The starting design is an antibody Fv that lies across a helix and the neighboring strands of its target, a DUF2642 domain-containing protein from Bacillales. Every structure and binding effect described here is a computed prediction, not a measurement.

Target sequence: MQMQMPQPVFHIDPYVYQTLQTVVGKKLVVDTPRGTVRGLLADVKPDHIVIKAVDSDSTFFIRIQQIIWIMPE

Starting design, numbered sequentially along each chain: VH: QVQLQQSGPRLVRPSQTLSLTCAISGDSVTNDDVFWSWIRQSPSRGLEWLGRTHYFKEWLNKYAVSVESRITVNPDTSRNQFTLQLNSVTPEDTALYYCARESSGSGPGHYLDYWGQGTLVTVSS VL: QSALTQPASVSGSPGQSITISCTGTSSDVGNYKVVHWYQQHPDKAPKVLLYEVSKRPSGVSSRFSGSKSGNTASLTISGLQAEDQADYHCQSLGDGALLVFGGGTKLTVL

Here is the predicted structure of the unmutated complex.
């Protein structure tokens, strides 16, 4: 008998994910519980986004569930 | 006025690398407000977006899933151009290839506002 | 990778109005996604005809209009003219922010 190993389950906000895809390549402000990040939206994955900061060489990997709001500039 | 001028060989042998160049005038390949993209067109598959490169502090690339293991888009800032390299080609890669400027405009989504003249590439022995 | 669905061909007589549909899903055409349209004459590169559903670039006639409802975008050409005979392609931003095209529609002006 072959048993299925447990699989991880991920929560995805599909409408947030779809909306974020429409603004890839735009500069935006992202608000999180720990503060705001201003940068270019470089990539959108189902569970996180990649922001290349405007004011530094830092790259932020922000979990979508930690996004409070986004404001495209 | 933005213009895109394509060049490159029109015949490529199977298993070789397809390489095409797109020269930009009226804009800069480092313009961080736009993307530089390759598209191909065949009778069987119609228009097919292959990928893009974008400069923002570093080069950011995105490729179509169907070709991502074989494709590279390379910018050349000194010549103000970008190239397509598609490895390990087969006859199914025979198509009319276009470069284009990909713009997000002021709204959502991306569209292709300037296109090169097209290069018909045949993959055959 | 999923393509958007367009009719393979449509036809009309000069002066008539025709509509070309472009159908996808909620992840590429529906919800907050937008659709762009390209006109391609024989042996020419495509050119942007409409962007962001209904916006016209400078130089595009007001005879061309666009709309979107649910998962379907529509291109309407009023007052058909002989030079409108061309291929028409719709395009959206699909999953992973990848560009997706429709299969194309050949418009014949009778």
């Amino acid at each position: 008998m072959q048993m299925q190993m447990p699989q991880p389950v991920f929560h995805i906000d599909p409408y947030v994910y779809q909306t974020l895809q429409t603004v890839v390549g735009k500069k935006l402000v992202v608000d999180t519980p720990r503060g705001t990040v201003r940068g270019l939206l470089a990539d959108v994955k189902p569970d996180h986004i990649v922001i290349k900061a405007v004011d530094s060489d830092s790259t932020f990997f922000i979990r979508i569930q930690q996004i409070i709001w986004i404001m495209p500039e | 006025q933005v213009q895109l001028q394509q060049s490159g060989p029109r015949l490529v042998r199977p298993s070789q690398t397809l390489s095409l160049t797109c020269a930009i005038s009226g804009d800069s390949v480092t313009n961080d407000d736009v993307f530089w993209s390759w598209i191909r067109q065949s009778p069987s598959r119609g228009l097919e977006w292959l990928g893009r490169t974008h400069y923002f502090k570093e080069w950011l690339n995105k490729y179509a899933v169907s070709v991502e293991s074989r494709i590279t888009v390379n910018p050349d800032t000194s010549r103000n151009q970008f190239t397509l390299q598609l490895n390990s080609v087969t006859p199914e890669d025979t198509a009319l290839y276009y470069c284009a400027r990909e713009s997000s405009g002021s709204g959502p989504g991306h569209y292709l506002d300037y296109w090169g003249q097209g290069t018909l590439v045949t993959v055959s022995s | 990778q999923s393509a958007l669905t367009q009719p393979a061909s449509v036809s009309g007589s000069p002066g008539q109005s025709i509509t070309i549909s472009c159908t996808g899903t909620s992840s590429d055409v529906g919800n907050y996604k937008v659709v762009h349209w390209y006109q391609q004459h024989p042996d020419k590169a495509p050119k942007v005809l409409l962007y962001e559903v209904s916006k016209r670039p400078s130089g595009v006639s007001s005879r061309f209009s666009g709309s979107k409802s649910g998962n379907t975008a529509s291109l309407t050409i009023s007052g058909l003219q002989a030079e409108d005979q061309a291929d028409y392609h719709c395009q959206s931003l699909g999953d992973g922010a990848l560009l997706v095209f429709g299969g194309g529609t050949k418009l014949t002006v009778l």

The heavy chain covers the strands. In CDR-H2, Phe56 rests against target Lys27, Leu40, Lys52 and Val54, while Lys57 reaches the backbone of an adjoining loop. Heavy Asp32, Glu58 and Lys62 form salt bridges with target Lys27, Lys52 and Asp43, respectively, and the CDR-H3 backbone hydrogen-bonds to target Thr22 and Lys26. The light chain meets the helix, where its Asn31 and Lys33 together engage target Tyr15, Gln18, Gln21 and Thr22.

Introducing light S27G, in CDR-L1, is predicted to raise binding. Serine and glycine both merely graze target Gln18 and Gln21, so the contacts do not explain the gain. This mutant becomes the working design.

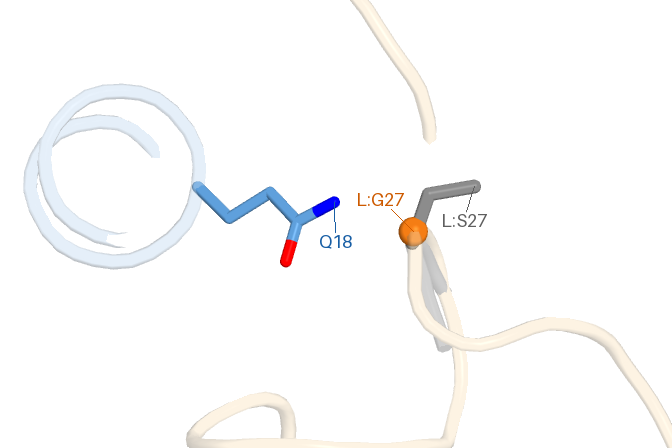
Light S27G near target Gln18, with the old side chain in gray, the new residue in orange and the target in blue. In every panel, a dashed line is a polar contact in that particular model; the description keeps to bonds found in a majority of the models.

With heavy H54Q/light G27F, predicted affinity goes up again. In CDR-H2, glutamine keeps the histidine's packing against target Leu40 and adds a hydrogen bond to the backbone of target Gly25. Light Phe27 lies against target Gln18, which glycine scarcely reached. Either the new bond or the added surface could be responsible, and both mutations are carried forward.

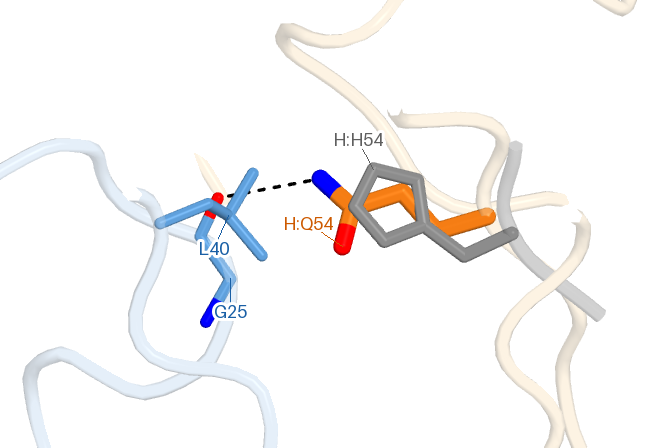
Heavy H54Q beside target Gly25 and Leu40.

The mutant with heavy K57Y is a weaker predicted binder than the working design. Heavy Lys57 hydrogen-bonds to the backbone of target Ala53, Val54 and Ser56 and packs against Val54. Tyrosine retains only the Val54 contacts. A flexible side chain ending in an ammonium group can serve several backbone carbonyls at once, which a hydroxyl on a rigid ring probably cannot match. Lysine stays.

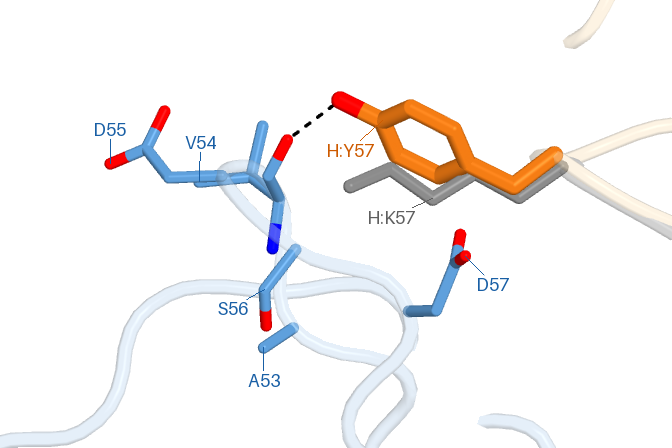
Heavy K57Y at the target segment from Ala53 to Asp57.

For heavy S106Y/G109L, the computed consequence is a large loss of binding. In CDR-H3, Ser106 only brushes target Lys26, but Gly109 makes a backbone-to-backbone hydrogen bond with target Thr22. The mutant cannot be placed reliably on the target and is dropped. So close an approach of two backbones may leave no room for leucine, though the two mutations are not tested separately.

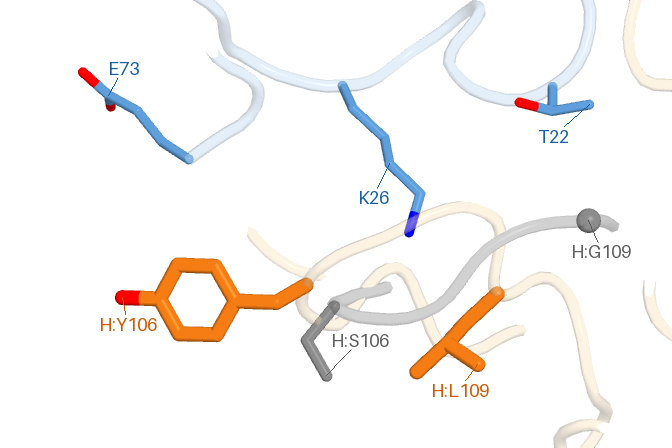
Heavy S106Y/G109L with target Thr22, Lys26 and Glu73.

Introducing heavy K57T is expected to lower binding. Threonine loses the lysine's backbone hydrogen bonds and its packing against target Val54, leaving a faint contact with target Lys52. Although polar, it appears too short to reach the loop, and the working design is unchanged.

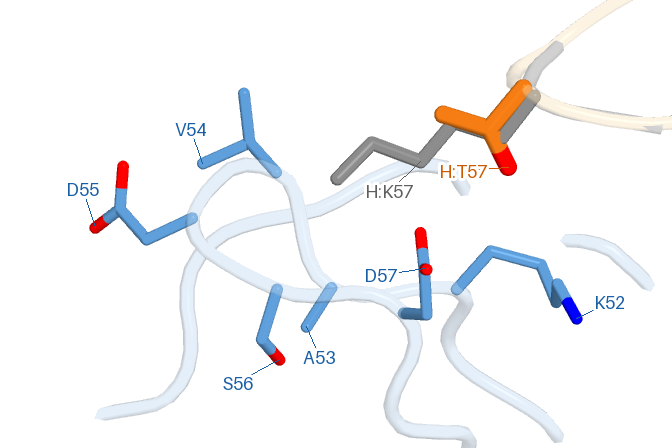
Heavy K57T alongside target residues Lys52 to Asp57.

With heavy G105S/light N31F, predicted affinity drops sharply. Heavy Gly105 normally bonds through its backbone to target Lys26, while light Asn31 lies against target Tyr15 and hydrogen-bonds to Gln18. No dependable bound arrangement emerges, and the pair is set aside. Serine may restrict the CDR-H3 backbone, and a phenyl ring cannot replace an amide's hydrogen bonding, but neither cause is established.

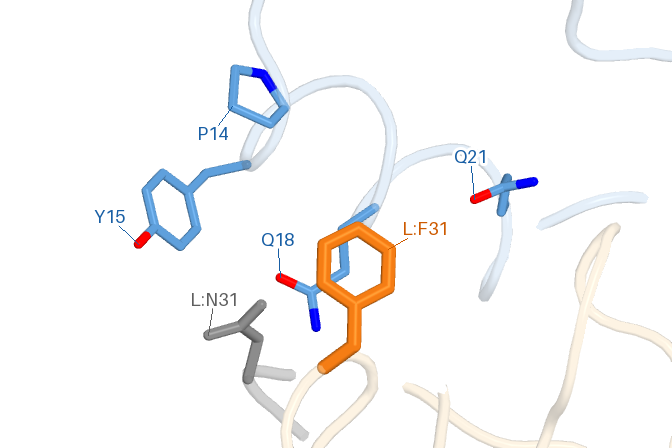
Light N31F among target Pro14, Tyr15, Gln18 and Gln21.

The mutant with light D95Y is modelled as a weaker binder than the working design. In CDR-L3, Asp95 hydrogen-bonds to both Tyr17 and Gln21 of the target helix. Tyrosine bonds to and leans on Tyr17 but gives up Gln21, which also loses its bond to light Lys33 and its packing with light Leu93. Heavy Ser104 gains packing against target Lys26, and heavy Lys62 no longer sits near the like charge of target Lys45, yet these changes apparently fail to compensate. Aspartate is kept.

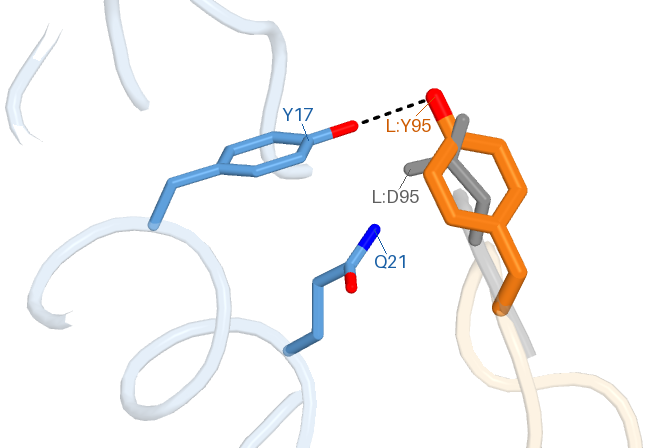
Light D95Y facing target Tyr17 and Gln21.

For heavy K57G/light F27S, the predicted result is a large loss in complex formation. The mutations remove the lysine that holds the target loop and the ring that covers target Gln18, and the mutant's position on the target is uncertain. The earlier lysine replacements make K57G a plausible contributor, but its share is unknown. Neither mutation is retained.

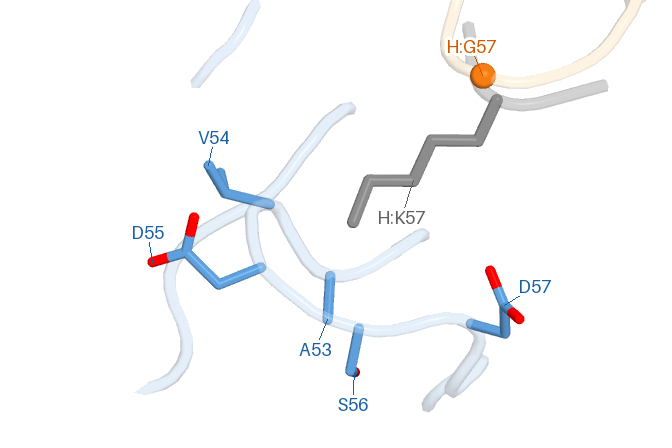
Heavy K57G next to target residues Ala53 to Asp57.

Introducing light D95G is predicted to lower binding. Glycine gives up the hydrogen bonds to target Tyr17 and Gln21 and only skims the latter, although heavy Ser104 again gains packing against target Lys26. Since both a bulky and a minimal replacement fare worse, the carboxylate's paired bonds are probably what matters, and light Asp95 remains.

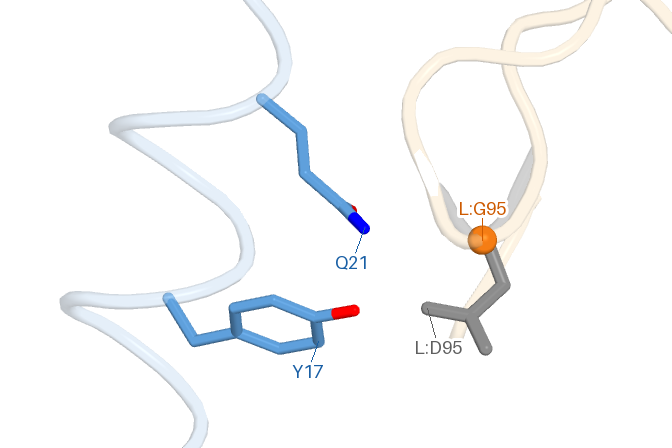
Light D95G with target Tyr17 and Gln21.

With heavy S106Y/light F27V, computed affinity goes down. Heavy Tyr106 has as little contact with target Lys26 as serine had, and light Val27 still lies against target Gln18. Light Leu93 loses its packing with target Gln21, but the mutated sites themselves offer no clear explanation. The pair is discarded.

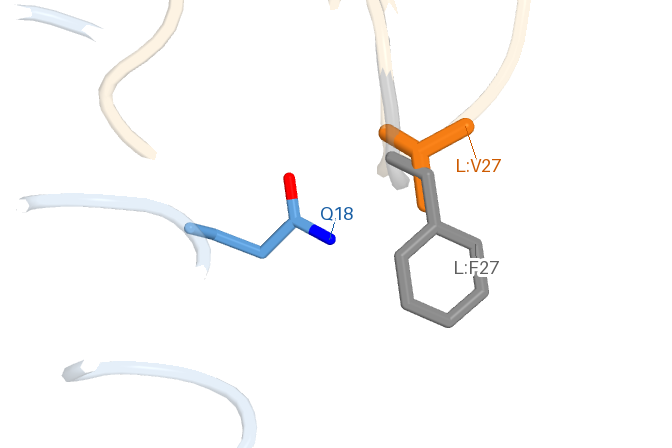
Light F27V beside target Gln18.

The mutant with light F27Y/Y32N is comparable to the working design in predicted binding. Light Tyr27 makes less contact with target Gln18 than phenylalanine did, while light Asn32 hydrogen-bonds to target Thr19, where tyrosine only grazed Thr19 and Thr22. Light Leu93 again loses its packing with target Gln21. Gains and losses may cancel, and the working design stands.

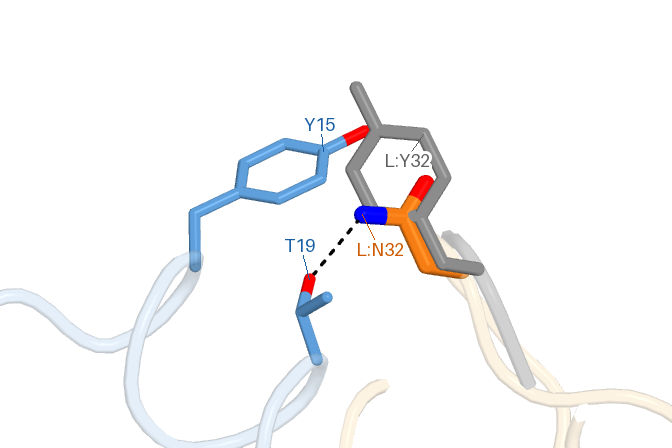
Light Y32N near target Tyr15 and Thr19.

For heavy Q54R, the modelled consequence is a large loss of binding. Glutamine bonds to the backbone of target Gly25 while resting on Leu40, whereas the arginine mutant has no trustworthy placement. A longer, charged side chain may fit poorly beside that leucine and the target's nearby lysines. Glutamine is retained.

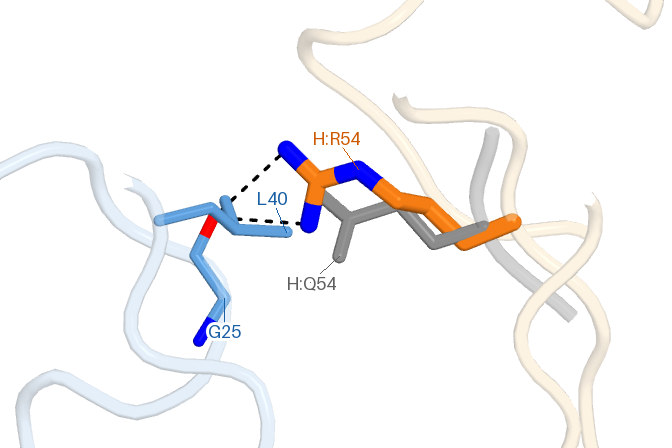
Heavy Q54R with target Gly25 and Leu40.

Introducing light Y32P/L93I is predicted to raise binding. In CDR-L1, proline settles against target Gln18 and Thr19, replacing the tyrosine's marginal contacts. In CDR-L3, isoleucine makes looser contact with target Gln21 and Thr22 than leucine did. Heavy Ser104 gains a hydrogen bond to target Lys26, and light Asn31 loses its bond to Gln18. The compact proline ring may suit the helix surface, but the gain belongs to the pair, and both mutations enter the working design.

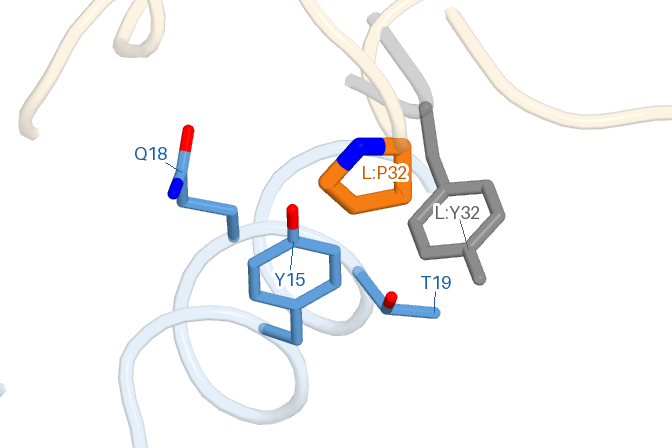
Light Y32P beside target Tyr15, Gln18 and Thr19.

With light F27S/I93L, predicted affinity stays about level. Light Phe27 by now only brushes target Gln18, as does serine, and leucine restores packing against target Gln21 and Thr22. Heavy Gln54 and Gly107 regain contacts with target Leu40 and Lys26, while heavy Leu60, Ser104 and Gly109 lose contacts with target Lys52, Lys26 and Thr22, respectively. Neither the phenylalanine nor the isoleucine seems indispensable, but the working design keeps both.

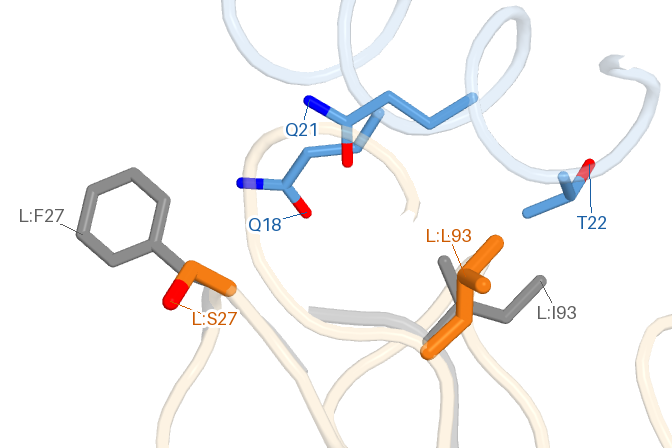
Light F27S/I93L with target Gln18, Gln21 and Thr22.

The mutant with heavy Q54H/light P32Y, which restores two starting residues, is a far weaker predicted binder. Histidine lies on target Leu40 but lacks the bond to the Gly25 backbone. Tyrosine rests on target Tyr15 instead of Gln18 and Thr19, and light Asn31 recovers its bond to Gln18. The result suggests that heavy Gln54, light Pro32 or both matter greatly, and both stay.

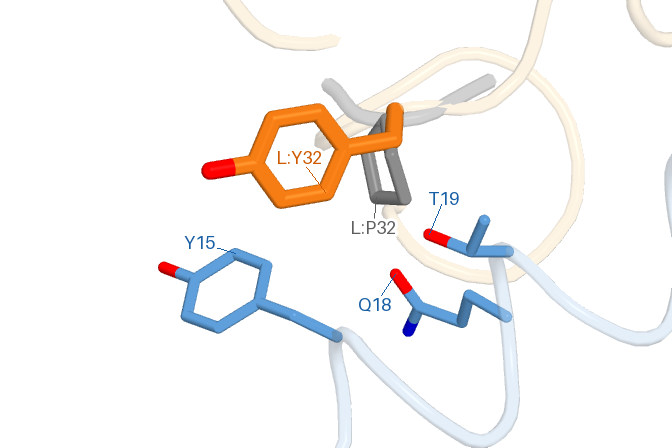
Light P32Y among target Tyr15, Gln18 and Thr19.

For heavy Q54S/F56M, the expected effect on complex formation is a large loss. Serine gives up the bond to target Gly25 and finds no lasting contact. Methionine touches target Leu40 and Ala42, whereas phenylalanine spanned Lys27, Leu40, Lys52 and Val54. Packing also disappears between heavy Leu60 and target Lys52, and between light Ala97 and target Val24. A broad ring probably suits this patch of aliphatic side chains and lysine stems, though either mutation could drive the loss. Neither is adopted.

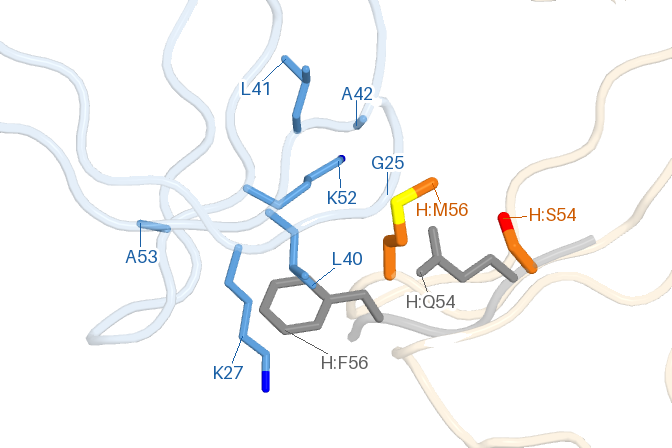
Heavy Q54S/F56M with target residues including Gly25, Lys27, Leu40, Ala42 and Lys52.

Introducing heavy F35M is predicted to leave binding about the same. In CDR-H1, phenylalanine lies against target Gly25, while methionine only skims Val24 and Gly25. That packing appears to contribute little, and the mutation is not carried forward.

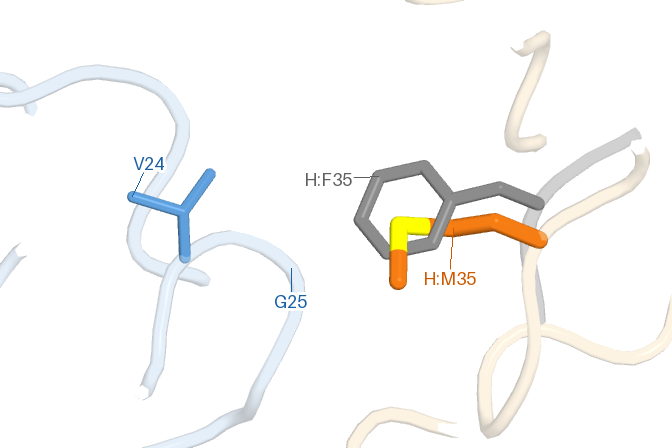
Heavy F35M near target Val24 and Gly25.

The best design overall carries heavy H54Q and light S27F/Y32P/L93I. It is predicted to bind far better than the starting design, and its modelled interface is of moderate confidence.

Final design: VH: QVQLQQSGPRLVRPSQTLSLTCAISGDSVTNDDVFWSWIRQSPSRGLEWLGRTQYFKEWLNKYAVSVESRITVNPDTSRNQFTLQLNSVTPEDTALYYCARESSGSGPGHYLDYWGQGTLVTVSS VL: QSALTQPASVSGSPGQSITISCTGTSFDVGNPKVVHWYQQHPDKAPKVLLYEVSKRPSGVSSRFSGSKSGNTASLTISGLQAEDQADYHCQSIGDGALLVFGGGTKLTVL

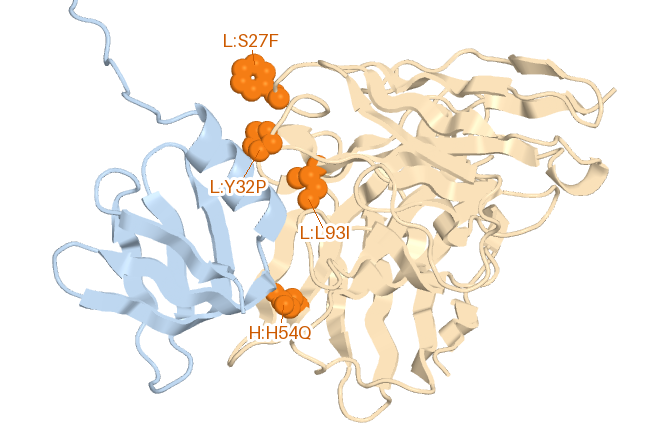
The whole final complex, with the target in pale blue, the binder in pale orange and side chains that differ from the start as orange spheres.

Against this target, the predictions favor polar side chains of well-matched length. The clearest cases are a lysine at heavy 57 for the target backbone at Ala53, Val54 and Ser56, and an aspartate at light 95 for target Tyr17 and Gln21. They also favor a neutral amide at heavy 54 for the backbone of target Gly25, an aromatic ring at heavy 56 over the target's Leu40 patch, and a compact proline at light 32 against the helix, although that evidence comes mostly from paired mutations. The salt bridges to target Lys27, Asp43 and Lys52 persist, but their worth is untested.

Heavy 35 and light 27 and 93 appear more permissive. The changes to avoid, by these predictions, are arginine at heavy 54 and replacements at heavy 57 or light 95 that surrender hydrogen bonds, even for aromatic packing. Heavy Gly105 and Gly109, whose backbones meet the target, are best left as glycines, since each double mutant that replaces one of them is predicted to bind far worse.